# Reading a Nanobody Interface: A Self-Test on a DinB Family Protein

The target is a DinB family protein from Acidobacteriaceae, and the binder is a nanobody. Both are numbered sequentially along the chains shown here.

Target sequence: MTTAALTTEELLITTTLKSWEQWVGRTSQFFDSLSDEQMLTEIAPGKNRPVYLLGHLLVVNDAIIPQLRLGEPNHADLRETFLDQPDRSDAKLPPLAELRQNWKDLNVRLTTLFAQLTPVEWLERHALVSEEDFAKEPHRNRLAIFLSRVSHTAYHLGQLRLQPK

Starting design: QVQLQESGGGLVQAGGSLRLSCTASGRTSDLSVMGWFRQAPGKDREFVAAIYLSNGATDNAGSVKGRFTISRDNAKNTVYLQMNSLKPEDTAVYYCAATELIMLLRADRFQYWGQGTQVTVSS

The two are predicted to dock like this:
């Protein structure tokens, strides 16, 4: 009944996963702090609304699953609304309560999926890189996608926090 | 140092229920996962269920899925294992475990362990 020491690789991966938890948690807490009216109000004149950024983060982070070759996305049908087209005050959006719940469900799903990868598996190629290109450019791995999504989430939280209280 | 204290074990008839509790004390702020493992005589310690403390995500071993539910209180220092529809094969010592790691739910990746509580399911 012994606790094994962390390998260097396990420590590196855990450190990275804790950063994900921190930034996604901060973003979730920020969305939870906004009323439904605030979610529908532009962050600043001519800028996205928080509801658009919620849907955007939902679609982009849901796409991590197939990009890491870990399964199928659940929200591909929202891609046009929240990624391909810009925010519009008149756009027909899914119910806000549904978007809030889908965001929470996605993060629960991602937590368990990420926890199943070994350090070696984190360094395998992602779905958008061929085996031939990966042999030449091994930094184009699962971890690279993951880190870009942490950065992307933090970037949008920075935008969200510009909203006047 | 983290200390884990289990309670709630005992003897129960097949089909019955038990609820195990585990309270963490000490330097708990860096814990990422709390969970339960079990060990029957002559067998290796096996994963039962875990909860990720950041967002409440849970993971259950296939053998207990649908019958056991892991949960936590608002303070995040106590986790529970609700065990329903108990079978004789659930008989084991149940160990609470905790770790600062966020990967692989294997016994050798959990840093802190309780003393164990016996669960016996009679036929």
């Amino acid at each position: 009944m012994t606790t094994a020491a962390l390998t260097t690789e396990e420590l590196l991966i855990t450190t990275t996963l804790k950063s994900w938890e921190q930034w996604v948690g901060r973003t979730s807490q920020f969305f939870d702090s906004l009323s439904d009216e605030q979610m529908l109000t532009e962050i600043a004149p001519g800028k996205n609304r928080p509801v658009y950024l919620l849907g955007h983060l939902l679609v982009v982070n849901d796409a991590i699953i197939p990009q890491l070759r870990l399964g199928e996305p659940n929200h591909a049908d929202l891609r046009e609304t929240f990624l391909d087209q810009p925010d519009r005050s008149d756009a027909k959006l899914p119910p806000l309560a549904e978007l809030r719940q889908n965001w929470k469900d996605l993060n629960v799903r991602l937590t368990t999926l990420f926890a199943q990868l070994t350090p070696v598996e984190w360094l395998e190629r992602h779905a958008l890189v061929s085996e031939e290109d990966f042999a030449k450019e091994p930094h184009r791995n699962r971890l690279a996608i993951f880190l870009s999504r942490v950065s992307h989430t933090a970037y949008h939280l920075g935008q969200l926090r510009l909203q006047p209280k | 140092q983290v200390q884990l204290q289990e309670s709630g074990g005992g003897l129960v008839q097949a089909g019955g229920s038990l609820r195990l509790s585990c309270t963490a004390s000490g330097r708990t702020s860096d814990l990422s996962v709390m969970g339960w493992f079990r060990q029957a005589p002559g067998k290796d310690r096996e994963f039962v269920a875990a909860i990720y403390l950041s967002n409440g995500a849970t993971d259950n071993a296939g053998s207990v899925k649908g019958r056991f539910t892991i949960s936590r209180d608002n303070a995040k220092n106590t986790v529970y294992l609700q065990m329903n529809s108990l079978k004789p094969e659930d008989t084991a010592v149940y160990y609470c475990a905790a770790t600062e790691l966020i990967m692989l739910l294997r016994a050798d990746r959990f840093q802190y362990w309780g003393q164990g509580t016996q669960v016996t399911v009679s036929s």

Every structure and every outcome below is computed, not measured, so any statement about binding is a prediction.

The starting design sits across two target helices and the loops beside them. From CDR1, Ser32 hydrogen-bonds to the target's Lys18. From CDR2, Tyr52 and Ala57 lie against Thr111, with Ala115 and Val108 close by, while Ser54 meets Glu21 and Asn55 hydrogen-bonds to Thr111. CDR3 supplies the rest: Leu101 rests on Leu6 and Thr14, Ile102 on Leu17, Lys18 and Glu21, and Arg109 forms a salt bridge with Glu10.

Each round changes the best design so far, called the template. Try to answer each question before reading its result.

## Round 1: Tyrosine in place of Leu104

If we swap in the variant with tyrosine in place of Leu104, does the binder hold onto the target any differently?

Result: Not really; predicted binding is about the same, and the template stays. Leu104, in CDR3, shares a backbone-to-backbone hydrogen bond with the target's Ala115 and touches Thr118. Tyr104 keeps Thr118 and gains a hydrogen bond to Glu10, but the Ala115 bond is gone. The gain and the loss may roughly cancel.

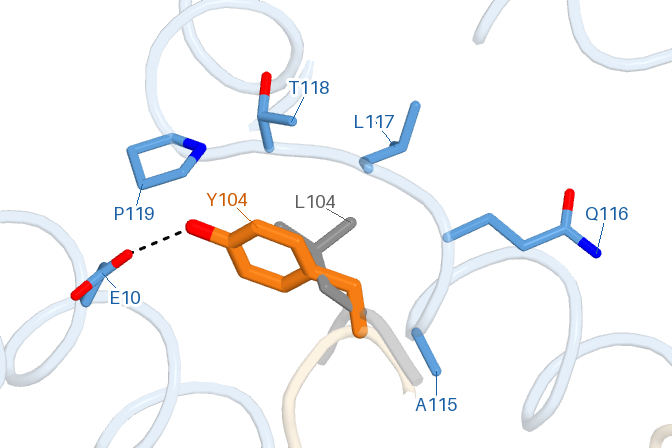
Tyrosine in place of Leu104, with the old side chain in gray, the new one in orange and target residues, including Glu10, Ala115 and Thr118, in blue. Each close-up shows one of several predicted models, with close polar atoms joined by dashes; the text goes by what most predictions agree on, which may be fewer bonds.

## Round 2: Aspartate in place of Ser32

Is the variant with aspartate in place of Ser32 worth synthesizing if the goal is tighter binding?

Result: No, it is predicted to bind far worse, and the template stays. Ser32, in CDR1, hydrogen-bonds to the target's Lys18. With Asp32 the model cannot place the complex reliably, so there are no new contacts to read. Aspartate's negative charge could in principle attract Lys18, but acidic Glu21 is also nearby, and repulsion from it may be part of the problem.

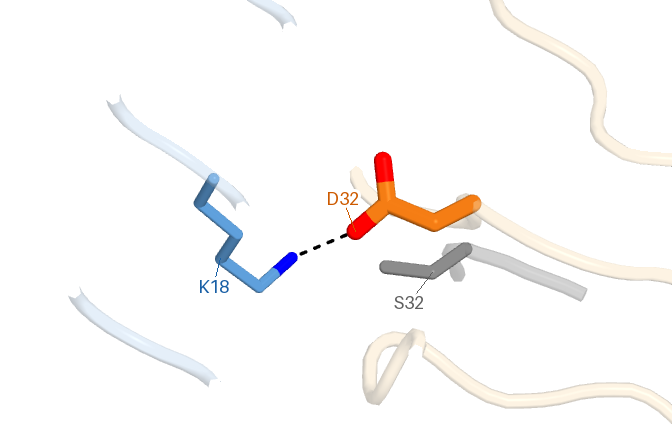
Aspartate in place of Ser32, shown with the target's Lys18.

## Round 3: Tyrosine in place of Leu101

A colleague thinks that the variant with tyrosine in place of Leu101 binds the target more poorly than the template. Is that true?

Result: No, it is predicted to bind better, and it becomes the new template. In CDR3, Leu101 touches the target's Leu6 and Thr14, whereas Tyr101 touches only Leu6. The neighbors shift too: Ile102 gains a backbone hydrogen bond to Thr14, Asn55 reaches Val108 and Met103 reaches Leu6, while Ser54 loses its hydrogen bond to Glu21 and Met103 leaves Ile13 and Pro119. Since the direct contact is no richer, the benefit may come from this resettling.

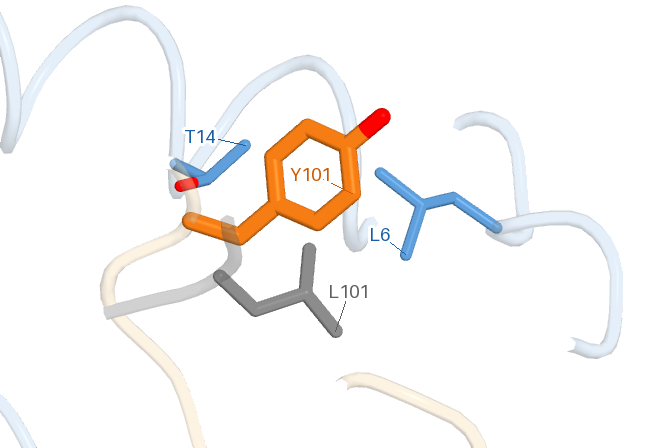
Tyrosine in place of Leu101, shown with the target's Leu6 and Thr14.

## Round 4: Leucine in place of Ser32, lysine in place of Arg109

For the variant with leucine in place of Ser32 and lysine in place of Arg109, indicate the direction of any change in binding to the target.

Result: Downward; binding is predicted to be worse, and the template stays. In the template, Ser32 hydrogen-bonds to the target's Lys18 and Glu21. Leu32 merely rests on Lys18, since its nonpolar side chain cannot hydrogen-bond. In CDR3, Lys109 keeps the salt bridge with Glu10 but loses Arg109's contact with Leu6. The two mutations come together, so neither can be blamed alone.

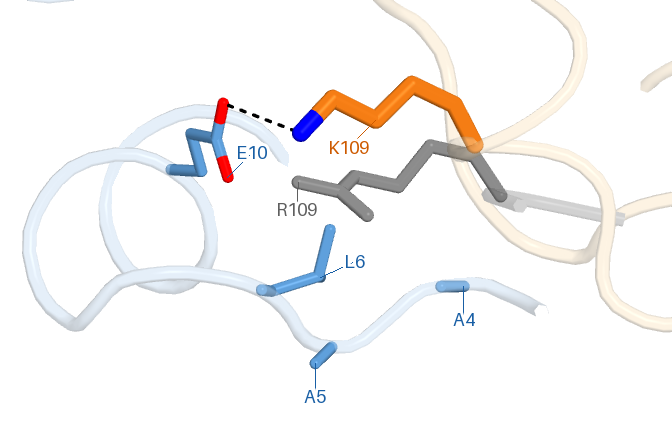
Lysine in place of Arg109, shown with the target's Ala4, Ala5, Leu6 and Glu10.

## Round 5: Histidine in place of Arg106

If we swap in the variant with histidine in place of Arg106, does the binder hold onto the target any differently?

Result: Yes, it is predicted to lose hold, and the template stays. Arg106, in CDR3, only grazes the target's Glu10, and His106 has no lasting contact at all. Arginine's positive charge near an acidic residue may help a little, but so faint a contact does not fully explain the loss.

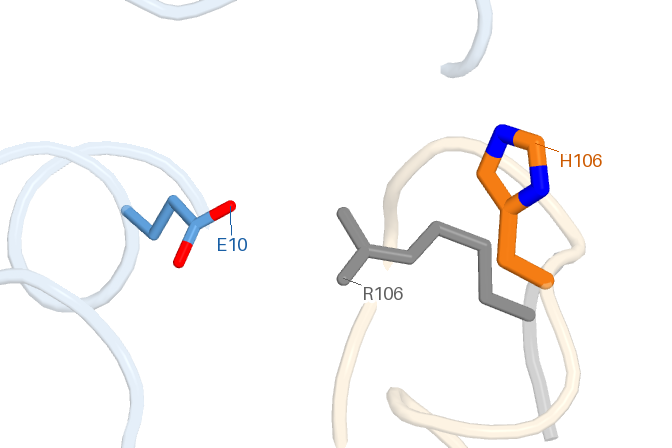
Histidine in place of Arg106, shown with the target's Glu10.

## Round 6: Tryptophan in place of Ala57, histidine in place of Asp108

Is the variant with tryptophan in place of Ala57 and histidine in place of Asp108 worth synthesizing if the goal is tighter binding?

Result: No, it is predicted to bind far worse, and the template stays. Ala57, in CDR2, sits against the target's Val108 and Thr111. Asp108, in CDR3, touches Ala4 and shares a backbone-to-backbone hydrogen bond with it. The changed complex has no trustworthy placement. Tryptophan may be too bulky for alanine's close-fitting spot, but the round does not separate the two mutations.

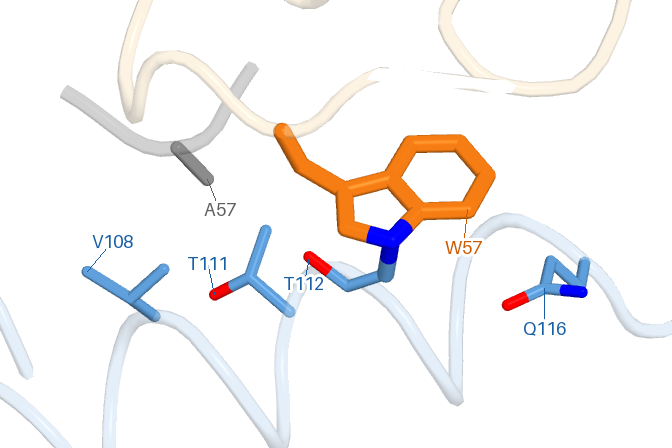
Tryptophan in place of Ala57, shown with the target's Val108, Thr111, Thr112 and Gln116.

## Round 7: Methionine in place of Tyr52, alanine in place of Ile102

A colleague thinks that the variant with methionine in place of Tyr52 and alanine in place of Ile102 binds the target more poorly than the template. Is that true?

Result: Yes, your colleague is right: predicted binding is far worse, and the template stays. Tyr52, in CDR2, lies on the target's Thr111 and Ala115. Ile102, in CDR3, covers Leu17, Lys18 and Glu21. The model finds no dependable arrangement for the variant. Alanine is too small to cover what isoleucine does, which may contribute, though the share of each mutation is unknown.

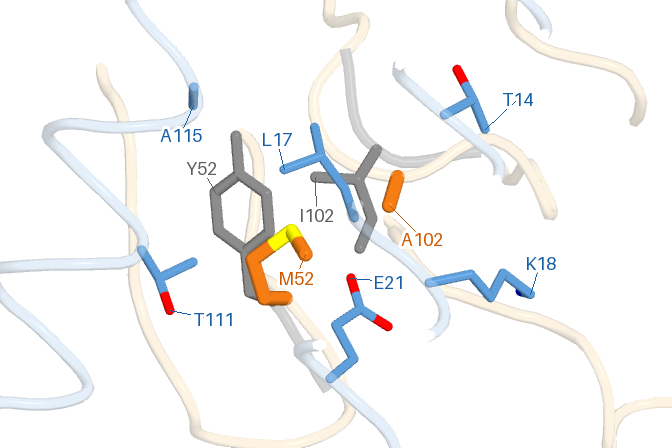
Methionine in place of Tyr52 and alanine in place of Ile102, shown with target residues including Leu17, Lys18, Thr111 and Ala115.

## Round 8: Valine in place of Ser54, methionine in place of Asn55

For the variant with valine in place of Ser54 and methionine in place of Asn55, indicate the direction of any change in binding to the target.

Result: Upward; binding is predicted to improve, and this variant becomes the new template. Both positions are in CDR2. Val54 stays against the target's Glu21, as Ser54 did. Asn55 hydrogen-bonds to Thr111 and to the backbone of Asn107, and touches Val108. Met55 gives these up to rest on Trp20, Val24 and Asn107. Its long, nonpolar side chain plausibly suits Trp20 and Val24, but this round alone cannot assign the credit.

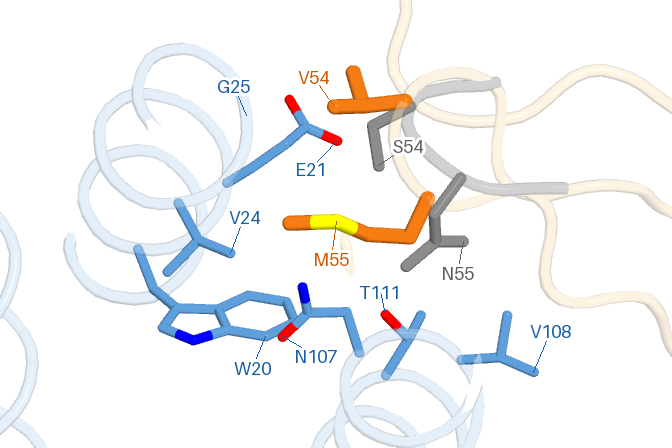
Valine in place of Ser54 and methionine in place of Asn55, shown with target residues including Trp20, Glu21, Val24 and Asn107.

## Round 9: Asparagine in place of Met55

If we swap in the variant with asparagine in place of Met55, does the binder hold onto the target any differently?

Result: Yes, it is predicted to bind worse, and the template stays. This restores the earlier residue at 55 while keeping Val54. The hydrogen bonds to Thr111 and the Asn107 backbone return, as does the Val108 contact, but Trp20 and Val24 are left uncovered. With Val54 present, then, methionine is favored over asparagine, which suggests that nonpolar cover counts for more here than the polar bonds.

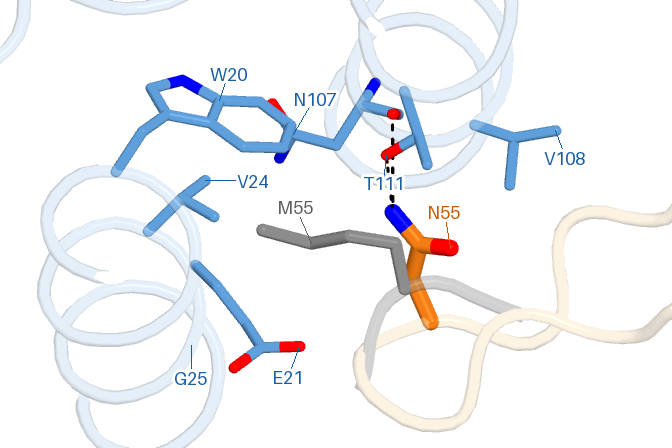
Asparagine in place of Met55, shown with target residues including Trp20, Val24, Asn107 and Thr111.

## Round 10: Glycine in place of Ala57

Is the variant with glycine in place of Ala57 worth synthesizing if the goal is tighter binding?

Result: No, it is predicted to bind worse, and the template stays. Ala57 sits against the target's Val108 and Thr111; Gly57, lacking a side chain, keeps only a trace of contact with Val108. Met55 also leaves Trp20, and Ile102 leaves Lys18. Alanine's small methyl group seems to be worth keeping.

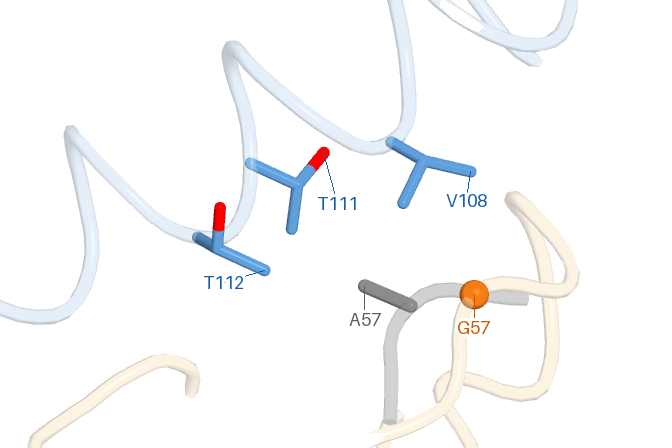
Glycine in place of Ala57, shown with the target's Val108, Thr111 and Thr112.

## Round 11: Asparagine in place of Met55, tyrosine in place of Ala57

A colleague thinks that the variant with asparagine in place of Met55 and tyrosine in place of Ala57 binds the target more poorly than the template. Is that true?

Result: Yes, your colleague is right: predicted binding is far worse, and the template stays. The model no longer settles on a reliable complex. Asparagine at 55 is already unfavorable by itself in Round 9, but the loss here is larger, so Tyr57 probably adds harm, perhaps through its bulk.

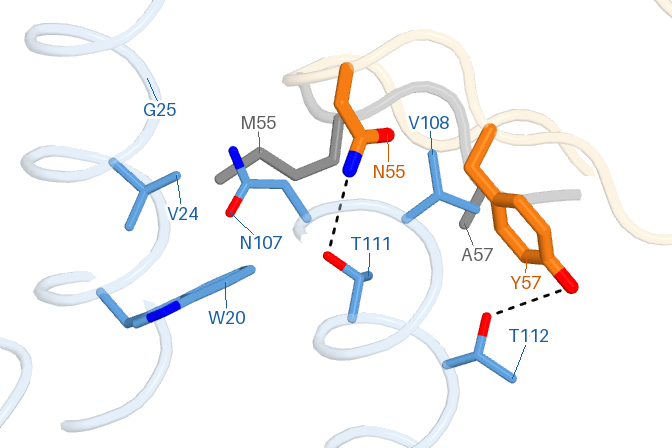
Asparagine in place of Met55 and tyrosine in place of Ala57, shown with target residues including Trp20, Val24, Val108 and Thr111.

## Round 12: Glycine in place of Leu104

For the variant with glycine in place of Leu104, indicate the direction of any change in binding to the target.

Result: No directional change; predicted binding is about the same, and the template stays. Leu104 now touches only the target's Gln116, and Gly104 just brushes Ala115. Removing the side chain costs little, probably because it was doing little.

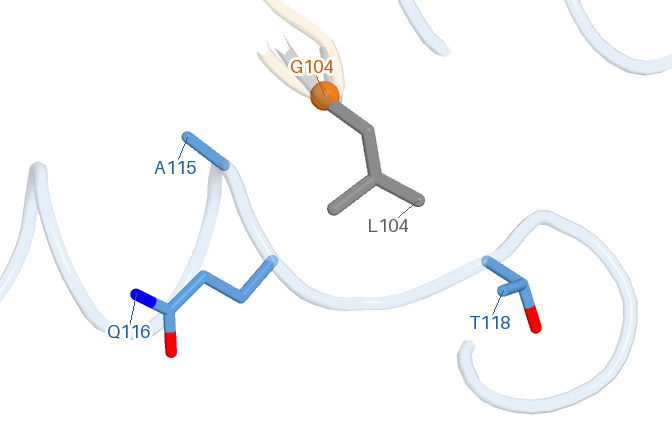
Glycine in place of Leu104, shown with the target's Ala115, Gln116 and Thr118.

## Round 13: Leucine in place of Ile102

If we swap in the variant with leucine in place of Ile102, does the binder hold onto the target any differently?

Result: Not really; predicted binding is about the same, and the template stays. Leu102 reproduces every contact of Ile102: the backbone hydrogen bond to the target's Thr14 and the cover over Leu17, Lys18 and Glu21. The two side chains are similar in size and equally nonpolar, which likely explains the match.

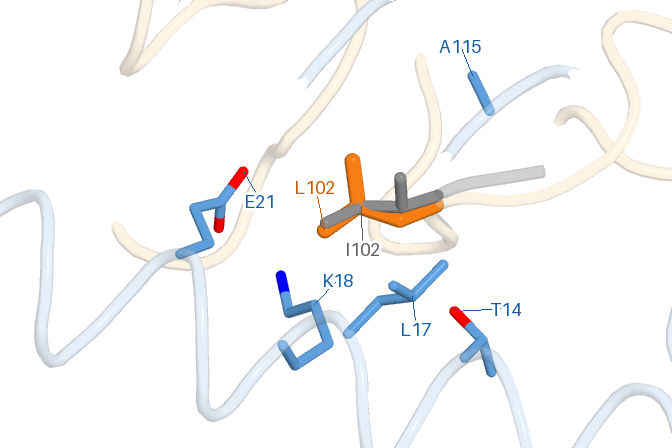
Leucine in place of Ile102, shown with the target's Thr14, Leu17, Lys18, Glu21 and Ala115.

## Round 14: Asparagine in place of Gly56

Is the variant with asparagine in place of Gly56 worth synthesizing if the goal is tighter binding?

Result: Probably not; predicted binding looks about the same, and the template stays. Gly56, in CDR2, makes only marginal contact with the target's Val108, and so does Asn56. The added polar side chain appears to find no partner on the target.

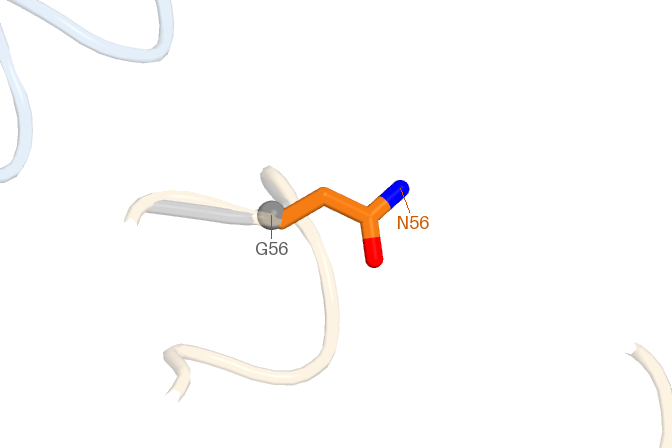
Asparagine in place of Gly56, with no target residue close enough to be drawn.

## Round 15: Glutamate in place of Ser32, phenylalanine in place of Leu104

A colleague thinks that the variant with glutamate in place of Ser32 and phenylalanine in place of Leu104 binds the target more poorly than the template. Is that true?

Result: Yes, your colleague is right: binding is predicted to be worse, and the template stays. Ser32 hydrogen-bonds to the target's Lys18 and Glu21. Glu32 still touches Lys18 but brings its negative charge close to Glu21, and Asp30 loses its backbone hydrogen bond to Lys18. Phe104 gains a backbone-to-backbone bond with Ala115 and contact with Thr118. Charge repulsion at 32 is a plausible cause, though the mutations are not tested apart.

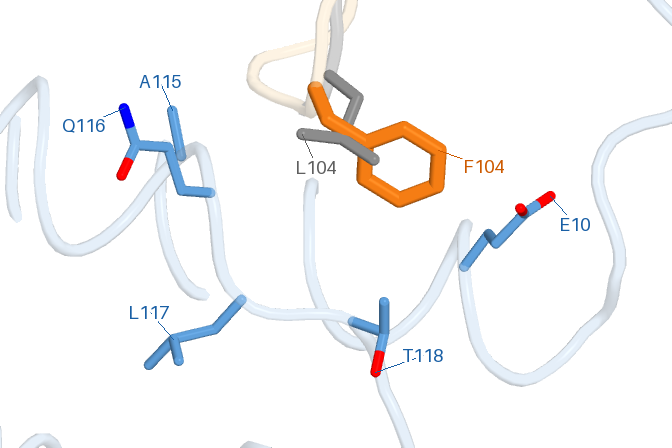
Phenylalanine in place of Leu104, shown with the target's Glu10, Ala115, Gln116, Leu117 and Thr118.

## The design that stands at the end

The best design is the Round 8 variant, which carries Tyr101, Val54 and Met55. It is predicted to bind far better than the starting design, and its modelled interface is confident.

Final design: QVQLQESGGGLVQAGGSLRLSCTASGRTSDLSVMGWFRQAPGKDREFVAAIYLVMGATDNAGSVKGRFTISRDNAKNTVYLQMNSLKPEDTAVYYCAATEYIMLLRADRFQYWGQGTQVTVSS

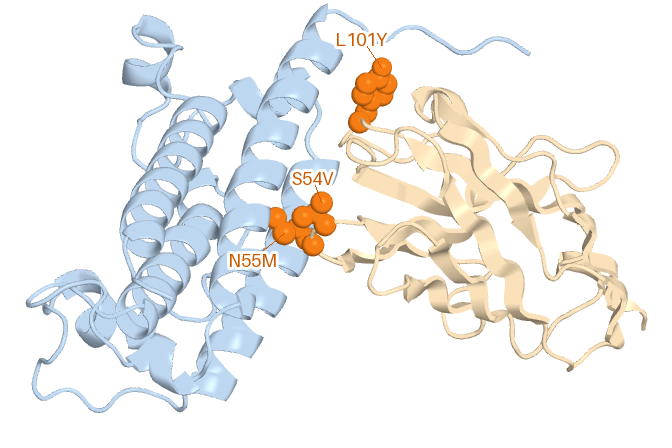
The whole final complex, with the target in pale blue, the binder in pale orange and the side chains that differ from the start as orange spheres.

## What this target wants from a binder

The predictions favor a nonpolar patch framed by a few polar contacts. At 55, a long nonpolar side chain such as methionine suits the target's Trp20 and Val24 better than asparagine does. Val54 is compatible with this, but its own contribution is untested. At 57, small but not absent is best: alanine beats glycine, and the large aromatics appear only in mutation pairs that fail badly.

At 102, isoleucine and leucine serve equally well over Leu17, Lys18 and Glu21; alanine looks risky, though it is tried only alongside the loss of Tyr52. At 101, tyrosine is favored over leucine.

At 32, serine is the safest choice beside Lys18 and Glu21. Aspartate is strongly disfavored, and glutamate and leucine both appear in weaker pairs. Near Glu10, positive charge is worth keeping: arginine is favored over histidine at 106, while lysine at 109 remains unresolved. Positions 104 and 56 tolerate change, so they offer little to gain from the substitutions tried.